Stepwise substitutions in an antibody Fv against an Lrp/AsnC family transcriptional regulator

The target is an Lrp/AsnC family transcriptional regulator from Burkholderia; the sequence shown may be one domain of it.
Target sequence: MKRLRDERYIQQDVAVVDPNKVGLPLTMLVLVQVERERVDLLDEFKRFLKSLPEVMQCYVVTGRADFVLMIAMRDIDHYEEFSTRVFRQHHNIRHFETMVVMSRVKVGLSLPIGCD
Starting design, an antibody Fv with heavy chain (HC) and light chain (LC), each numbered sequentially from its first residue: VH: EVKLHQSGAELVNPGASVKISCKAPGYTSTNNDIEWVKQRPGHGLEWIGEIDIDSGKTNYNEKFKDKATFTADTSSNTAYMQLSSLTSDDSAVYYCAKNAVQYWGQGTTVTVSS VL: DIELTQSPSSMYASLGERVTITCKASQDLSLSLNWFQQKPGKSPKTLIYHADWLADGVPSRFSGSGSGQDYSLIISSLEFEDMGIYYCLQWFSTPFTFGGGTKLELK

A model of the two together, with the target as the first chain:
Amino acid sequence: MKRLRDERYIQQDVAVVDPNKVGLPLTMLVLVQVERERVDLLDEFKRFLKSLPEVMQCYVVTGRADFVLMIAMRDIDHYEEFSTRVFRQHHNIRHFETMVVMSRVKVGLSLPIGCD
Amino acid sequence: EVKLHQSGAELVNPGASVKISCKAPGYTSTNNDIEWVKQRPGHGLEWIGEIDIDSGKTNYNEKFKDKATFTADTSSNTAYMQLSSLTSDDSAVYYCAKNAVQYWGQGTTVTVSS
Amino acid sequence: DIELTQSPSSMYASLGERVTITCKASQDLSLSLNWFQQKPGKSPKTLIYHADWLADGVPSRFSGSGSGQDYSLIISSLEFEDMGIYYCLQWFSTPFTFGGGTKLELK
Repeated sequence: MKRLRDERYIQQDVAVVDPNKVGLPLTMLVLVQVERERVDLLDEFKRFLKSLPEVMQCYVVTGRADFVLMIAMRDIDHYEEFSTRVFRQHHNIRHFETMVVMSRVKVGLSLPIGCD
Repeated sequence: EVKLHQSGAELVNPGASVKISCKAPGYTSTNNDIEWVKQRPGHGLEWIGEIDIDSGKTNYNEKFKDKATFTADTSSNTAYMQLSSLTSDDSAVYYCAKNAVQYWGQGTTVTVSS
Repeated sequence: DIELTQSPSSMYASLGERVTITCKASQDLSLSLNWFQQKPGKSPKTLIYHADWLADGVPSRFSGSGSGQDYSLIISSLEFEDMGIYYCLQWFSTPFTFGGGTKLELK
């Protein structure tokens, strides 16, 4: 295992946690469209999102949105506070759209190594 | 609470090099950046730069690009800063920090003898 | 580089007094500003992050406010353990930069 880490095949070891047992039962996907695509504003937004423990994943994407987030929340009140501070009050967001995850059909970090 | 643990104080000769370590908790996978900060009496605090422990990508303050070199050991979740060609101006307390400088290490005092 | 100007550079205040420390930036920071406290011989302790978000374990008498170029740290009722030096820090753009500090002493 040490050799696989040293050669950077294994980036991290993480524990997979049951969200319900740690008080974060709500998983949400957020699509974000920015108003301005200036490099300095985008770099700031990336640093900001990276600083938020509620943000489990954040991707810069092509298509109708600029960013896709996966966030974990305690409840809807937590989400309302979070969305106000992070999205509604942010000066460079044109639009954001939040989808609540109803069920986790397949969740994992497994790569299909060796699948043809 | 994120705890960062730095290596101990160093007393070094002018012209030498020193390497400071900063161990971060292994459970924070969403932000792998480690910031380095210099604090000297009379000169305030100065950001030296940052390294992403996972990718090894660095970003240096132009002022320090010929003084500091960042490396990382992903397996131990440890960042390193090497300071080269030491002078008395390099005598300072050096901090590592995490998460947009939200969490601070305990500091490492470097003293360059005159 | 973004300059941060703190005011005052030092002050005396009495226990129970409301204390306000300001930080003015040379450009809009988009709320990417932290406040931290440092006591003599100790490492920094973050009080406020992202302009007004109270850090975990920090007493509720501390608060942050502001936007754009103008930010404030407020201590609603000064306590003995609040003596030390207070700094602002911007992380809007690299290089990250710090205010000059505000030394807070008991009257």
All structures described here, and every gain, loss or absence of change, are computational estimates and not laboratory measurements.

Step 1 makes two substitutions in CDR-L2 of the starting design: LC histidine 50 to threonine and LC aspartate 52 to threonine. His50 rests against target Phe48, on a helix, while Asp52 forms a salt bridge with target Arg85. The double variant ranks far worse, and the starting design remains the best design so far. The model gives no reliable placement for the variant, so the new contacts of Thr50 and Thr52 cannot be read. Threonine has neither the ring of histidine nor the negative charge of aspartate, which probably contributes, but the pair does not show which loss matters more.

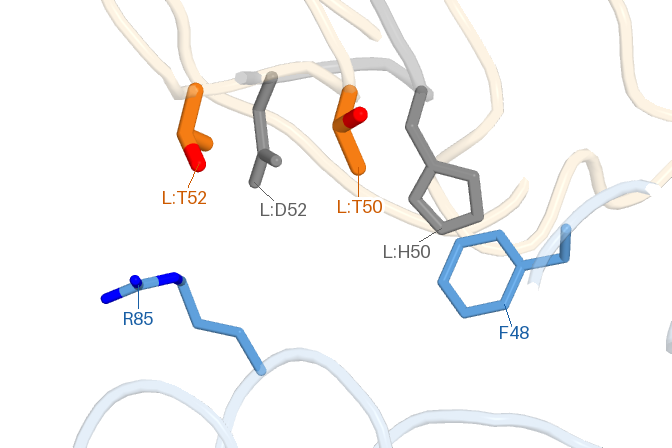
LC histidine 50 to threonine and LC aspartate 52 to threonine, with target Phe48 and Arg85; the old side chains are gray, the new ones orange and the target's residues blue. In every panel, a dashed line is a polar contact in that particular model; some don't hold up in repeat predictions, and the text doesn't count them.

Step 2 changes HC aspartate 54 to glycine, in CDR-H2. Asp54 makes a hydrogen bond from its backbone to target Arg8 and another hydrogen bond to target Gln11, both in loops. The glycine variant ranks better and becomes the best design so far. Gly54 sits near Arg8 and Gln11 with only light contact. The contacts do not explain the gain, since an acidic residue beside an arginine would ordinarily look favorable. What can be said is that the aspartate side chain appears dispensable here.

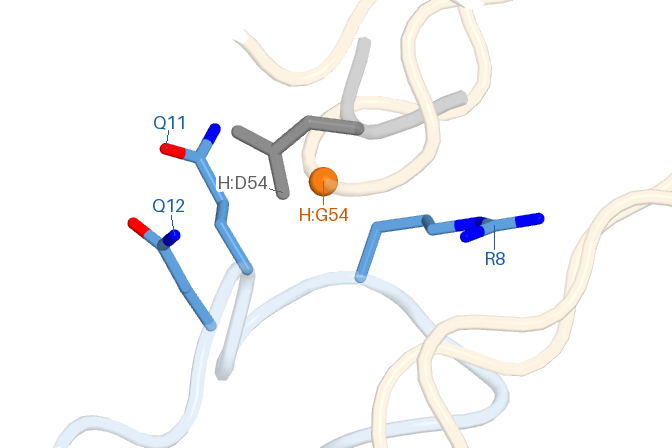
HC aspartate 54 to glycine, with target Arg8, Gln11 and Gln12.

Step 3 keeps Gly54 and makes two substitutions in CDR-L1: LC serine 30 to threonine and LC serine 32 to leucine. Ser30 hydrogen-bonds to target His91 and lies against it; Ser32 hydrogen-bonds to target Glu44. Together the two substitutions are predicted to improve binding, and both are carried forward. Thr30 now hydrogen-bonds to Glu44 while still touching His91, and Leu32 covers Glu44 and Phe48. Elsewhere, LC Trp91 gains contact with target Ser51, while HC Thr30 loses its contact with target Met56. A likely reason is that leucine brings an apolar surface to Phe48 while threonine takes over the polar contact with Glu44, though this step does not divide the credit between them.

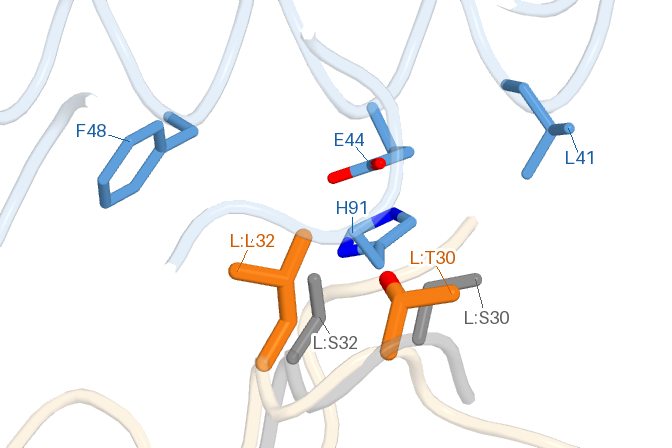
LC serine 30 to threonine and LC serine 32 to leucine, with target Leu41, Glu44, Phe48 and His91.

Step 4 changes LC serine 93 to lysine, in CDR-L3. Ser93 lies at the margin of the interface, with only slight contact to target Arg47. The variant ranks about level with the best design so far, which stays unchanged. Lys93 has the same slight contact with Arg47. Lysine and arginine are both positively charged, so the longer residue probably finds no favorable partner there, but any repulsion seems too weak to matter.

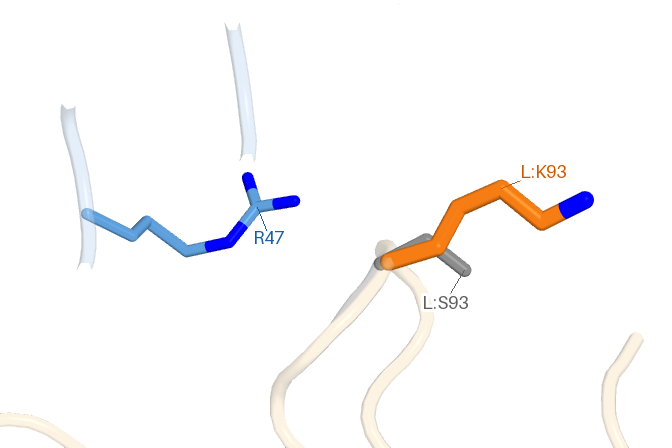
LC serine 93 to lysine, with target Arg47.

Step 5 changes LC tyrosine 49 to arginine. This is a framework position beside CDR-L2, and Tyr49 both hydrogen-bonds to target Ser51 and lies against it. The substitution is predicted to improve binding, and Arg49 joins the best design so far. The arginine side chain makes hydrogen bonds to Ser51, including one to its backbone. The likely reason is that a long, strongly polar side chain suits this polar spot better than a tyrosine ring.

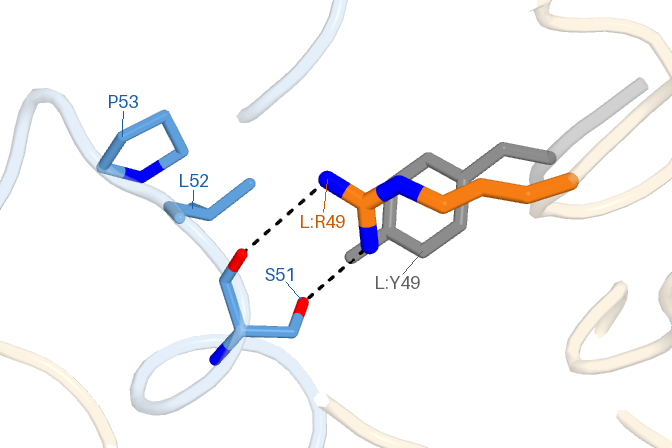
LC tyrosine 49 to arginine, with target Ser51, Leu52 and Pro53.

Step 6 changes LC aspartate 52 to phenylalanine, in CDR-L2. In the best design so far, Asp52 no longer holds a steady contact with the target, although it paired with Arg85 in the starting design. The variant ranks worse and is not kept. Phe52 also finds no steady contact, and LC Leu32 loses its contact with target Phe48. A large apolar side chain with no partner on the target probably offers little benefit, and the loss at Leu32 may add to the cost.

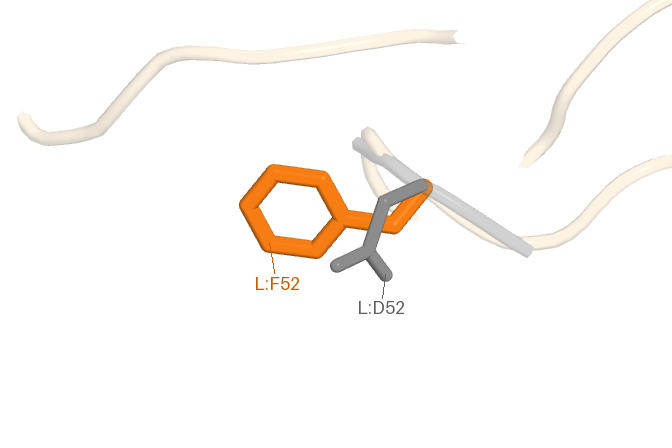
LC aspartate 52 to phenylalanine, with no target residue close enough to be drawn.

Step 7 changes LC threonine 30 to leucine, in CDR-L1. Thr30 hydrogen-bonds to target Glu44 and touches target His91. The leucine variant ranks worse, so Thr30 stays. Leu30 still touches both Glu44 and His91, but the hydrogen bond is gone, and LC Phe92 loses its contacts with target Asp40 and Leu41. The probable reason is that leucine, being apolar, cannot replace a polar interaction with a charged glutamate.

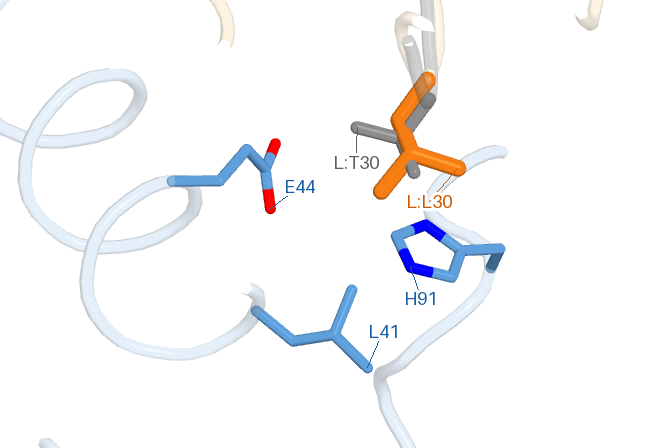
LC threonine 30 to leucine, with target Leu41, Glu44 and His91.

Step 8 again changes LC serine 93 to lysine, this time in a design that carries Arg49. As in step 4, Ser93 has only slight contact with target Arg47. The result is again neutral, and the best design so far is unchanged. Lys93 makes no more of Arg47 than serine does. The agreement between the two backgrounds suggests that this edge position has little influence, at least for these two residues.

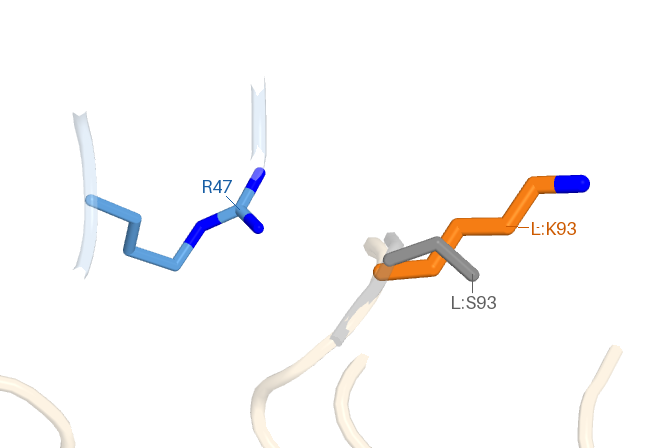
LC serine 93 to lysine in the design carrying Arg49, with target Arg47.

Step 9 combines LC leucine 32 to serine, in CDR-L1, with LC phenylalanine 92 to glutamine, in CDR-L3. Leu32 lies against target Glu44 and Phe48. Phe92 covers target Asp40, Leu41 and Glu44, and its backbone hydrogen-bonds to target Arg47. The pair ranks far worse and is dropped. Ser32 keeps only slight contact with Phe48, and Gln92 touches Glu44 alone. LC Thr30 loses its hydrogen bond to Glu44, and LC Arg49 loses its hydrogen bonds to Ser51. New contacts do appear, among them a salt bridge between HC Glu50 and Arg47, but they do not make up the difference. Loss of apolar surface at two places is the likely cause, with the share of each left open.

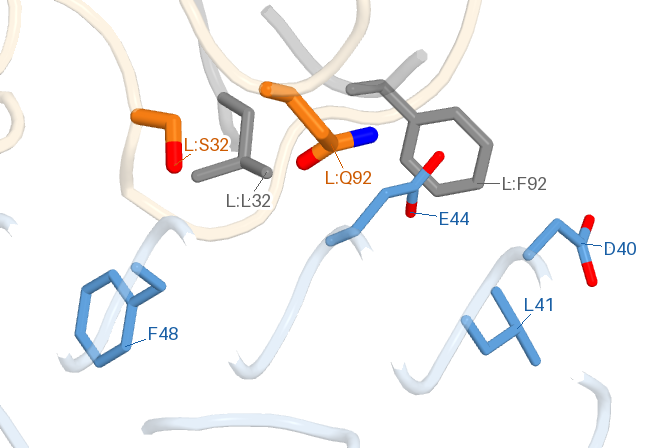
LC phenylalanine 92 to glutamine and LC leucine 32 to serine, with target Asp40, Leu41, Glu44 and Phe48.

Step 10 changes HC tyrosine 27 to glutamine, in CDR-H1. Tyr27 has no steady contact with the target. The variant ranks about the same, and Tyr27 is retained. Gln27 makes no steady contact either, so a neutral result is what the contacts would lead one to expect.

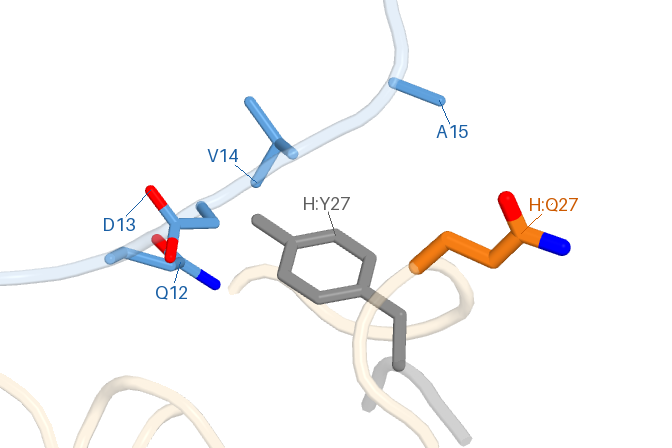
HC tyrosine 27 to glutamine, with target Gln12, Asp13, Val14 and Ala15.

Step 11 changes LC tryptophan 91 to phenylalanine, in CDR-L3. Trp91 lies against target Arg47, Phe48 and Ser51, and its backbone hydrogen-bonds to Arg47. The substitution is predicted to impair binding severely, and Trp91 stays. No trustworthy placement of the variant is available, so the contacts of Phe91 remain unknown. Phenylalanine is also aromatic but smaller, which suggests that the size of the tryptophan matters here and not just its aromatic character.

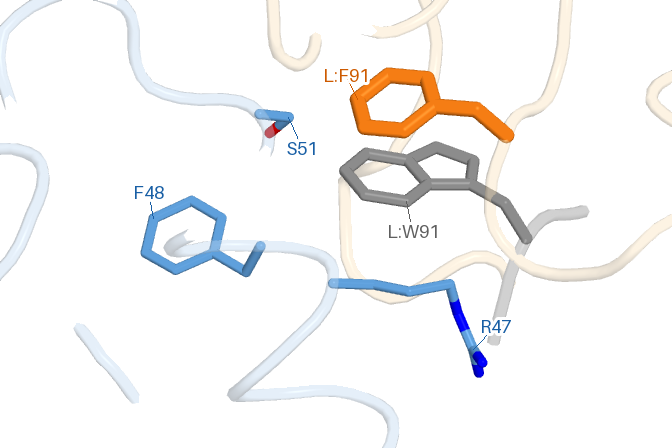
LC tryptophan 91 to phenylalanine, with target Arg47, Phe48 and Ser51.

Step 12 changes LC leucine 32 to lysine, in CDR-L1. Leu32 touches target Glu44 and Phe48, one acidic and the other apolar. The lysine variant ranks far worse, leaving the best design so far as it was. The model again gives no dependable placement, so it is not known whether Lys32 reaches Glu44. A positive charge might have been expected to suit that glutamate; the result suggests that an apolar side chain facing Phe48 is worth more.

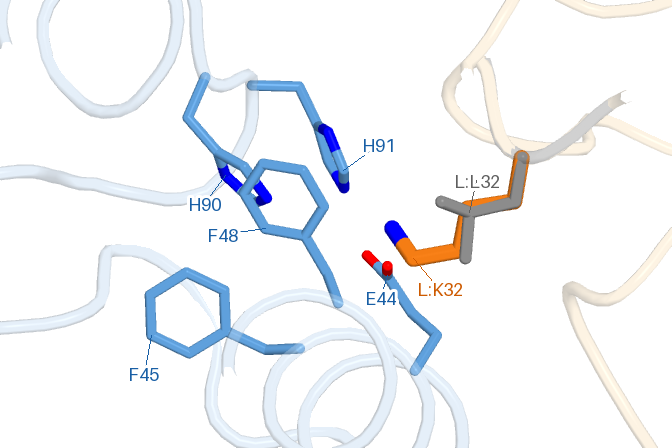
LC leucine 32 to lysine, with the variant laid onto the earlier design's pose and target Glu44, Phe45, Phe48, His90 and His91 drawn.

Step 13 pairs HC glycine 54 to aspartate, in CDR-H2, with LC tryptophan 53 to glutamine, in CDR-L2. The backbone of Gly54 hydrogen-bonds to target Arg8, and Trp53 covers target Phe48, Leu52 and Arg85. The pair ranks far worse, and neither substitution is kept. Asp54 preserves the backbone hydrogen bond and adds contacts with target Gln11 and Gln12, whereas Gln53 retains only Arg85. HC Ala72 loses its backbone hydrogen bond to Arg8, and LC Arg49 loses its hydrogen bond to the backbone of Ser51. Replacing a large aromatic side chain with a smaller polar one probably costs apolar contact, but the pair does not isolate that effect.

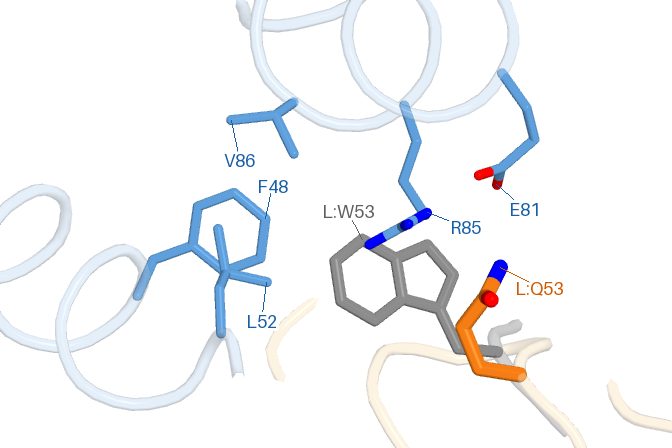
LC tryptophan 53 to glutamine, with target Phe48, Leu52, Glu81, Arg85 and Val86.

Step 14 combines HC isoleucine 53 to leucine, in CDR-H2, with LC tryptophan 91 to phenylalanine, in CDR-L3. The backbone of Ile53 hydrogen-bonds to target Arg8, and Trp91 has the contacts with Arg47, Phe48 and Ser51 described in step 11. The double variant ranks far worse and is set aside. Leu53 has only light contact with Arg8 and Gln11, and Phe91 keeps Ser51 but loses Arg47 and Phe48. HC Asn99 also loses its contacts with Ser51, although HC Gln102 gains a hydrogen bond to that residue's backbone. Since tryptophan 91 to phenylalanine alone already ranks far worse, the smaller ring is a likely contributor; the effect of Leu53 remains unresolved.

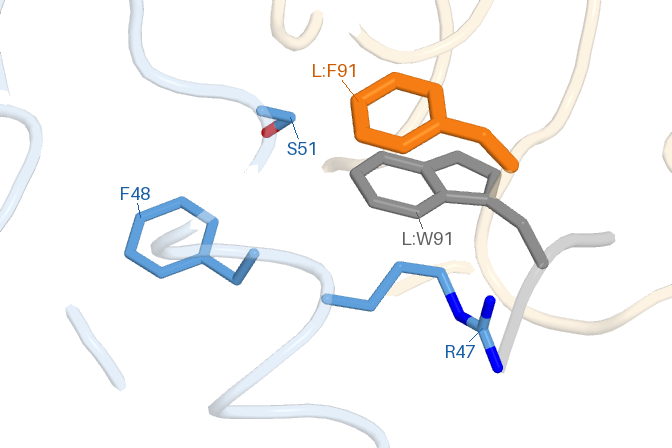
LC tryptophan 91 to phenylalanine, with target Arg47, Phe48 and Ser51.

Step 15 changes LC phenylalanine 96 to leucine, in CDR-L3. Phe96 lies against target Arg47. The variant ranks about the same, and phenylalanine is retained. Leu96 has no steady contact with the target, so the lost contact with Arg47 seems to contribute little to the predicted binding.

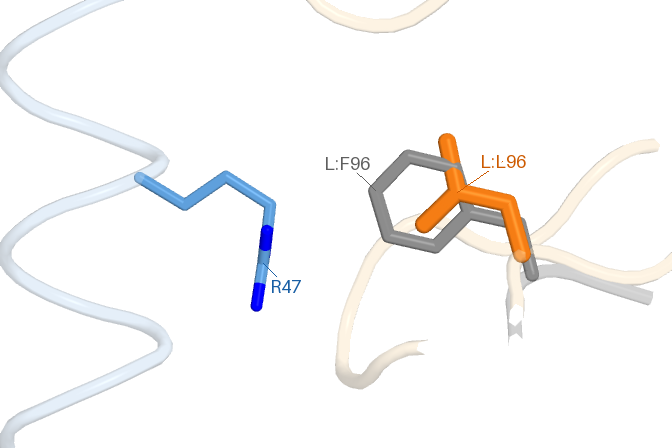
LC phenylalanine 96 to leucine, with target Arg47.

Step 16 combines HC tyrosine 27 to threonine, in CDR-H1, with HC asparagine 99 to histidine, in CDR-H3. Tyr27 has no steady target contact, while the side chain of Asn99 hydrogen-bonds to the backbone of target Ser51 and lies against that residue. The pair ranks worse and is not carried forward. Thr27 remains without a steady contact, and His99 only grazes target Lys50, Ser51 and Pro53. LC Arg49 loses its hydrogen bond to the backbone of Ser51 and comes close to target Arg85, which has the same charge. Loss of the asparagine's hydrogen bond is the more likely cause, because glutamine at position 27 was neutral, but threonine there was not tested alone.

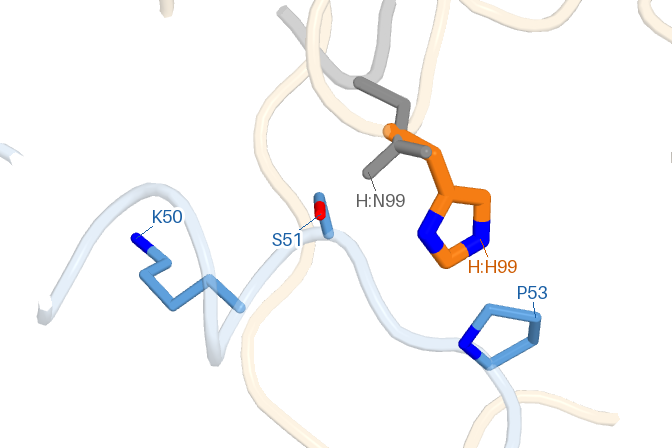
HC asparagine 99 to histidine, with target Lys50, Ser51 and Pro53.

Step 17 changes LC phenylalanine 92 to glutamate, in CDR-L3. Phe92 covers target Asp40, Leu41 and Glu44, and its backbone hydrogen-bonds to target Arg47. The glutamate variant ranks far worse, and Phe92 stays. Glu92 keeps the backbone hydrogen bond and still touches Glu44, but contact with Asp40 and Leu41 is lost. The likely reason is that a negative charge now faces the like charge of Glu44 where an apolar ring had been.

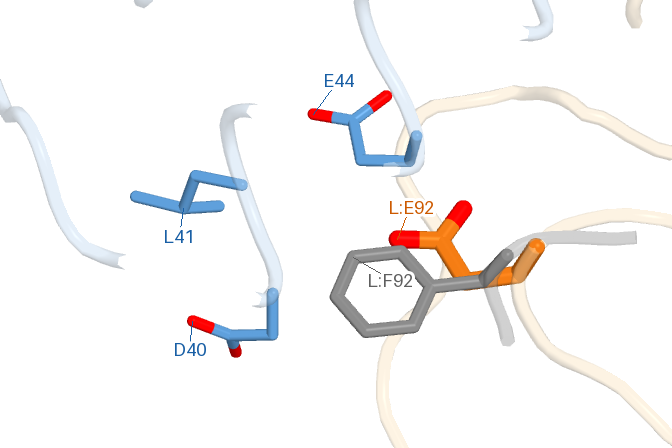
LC phenylalanine 92 to glutamate, with target Asp40, Leu41 and Glu44.

The overall best is therefore the design reached at step 5, which carries HC Gly54 and LC Thr30, Leu32 and Arg49. It ranks far better than the starting design, and its predicted interface is held with moderate confidence.
Final design: VH: EVKLHQSGAELVNPGASVKISCKAPGYTSTNNDIEWVKQRPGHGLEWIGEIDIGSGKTNYNEKFKDKATFTADTSSNTAYMQLSSLTSDDSAVYYCAKNAVQYWGQGTTVTVSS VL: DIELTQSPSSMYASLGERVTITCKASQDLTLLLNWFQQKPGKSPKTLIRHADWLADGVPSRFSGSGSGQDYSLIISSLEFEDMGIYYCLQWFSTPFTFGGGTKLELK

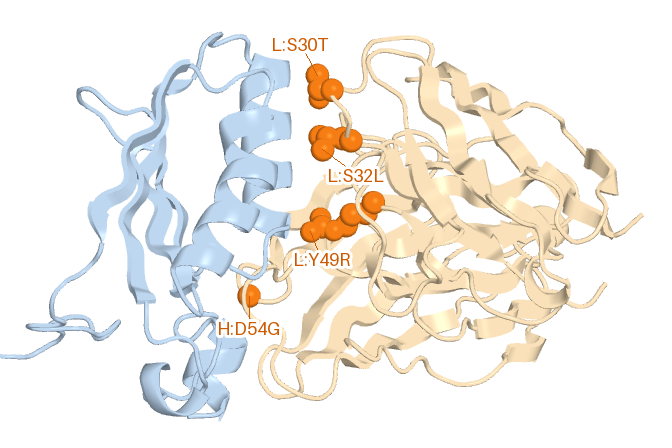
The whole final complex, with the target in pale blue, the binder in pale orange and the side chains that differ from the start as orange spheres.

Taken together, the predictions favor a light chain that presents large apolar side chains to the target helix containing Leu41, Glu44, Arg47 and Phe48. LC position 91 calls for tryptophan, since phenylalanine ranks far worse there both alone and in combination. Position 92 favors phenylalanine; glutamate ranks far worse, and glutamine does so alongside a second substitution. Position 32 favors leucine over lysine, and serine is also linked to a poor result, though only in a pair. Tryptophan at position 53 appears useful, but its replacement was never tested alone.

Polar side chains are favored at the edges of this apolar patch. LC position 30 suits threonine, which can hydrogen-bond to Glu44, better than leucine. Arginine at LC position 49 is predicted to suit Ser51 better than tyrosine, and asparagine at HC position 99 probably helps at the same residue. At HC position 54, glycine ranks better than aspartate for reasons the contacts leave open. HC Asp33 forms a salt bridge with target Lys50 in both the starting and final designs, which makes it sensible to keep, although no step tests it.

The predictions advise against a negative charge facing Glu44, a lysine in place of the leucine near Phe48, and a bulky apolar residue at LC position 52, where phenylalanine finds no partner. They also advise against replacing LC His50 and Asp52 together with threonine. LC positions 93 and 96 and HC position 27 tolerate the single substitutions tried, so they offer room for change, but none of those substitutions is predicted to strengthen binding.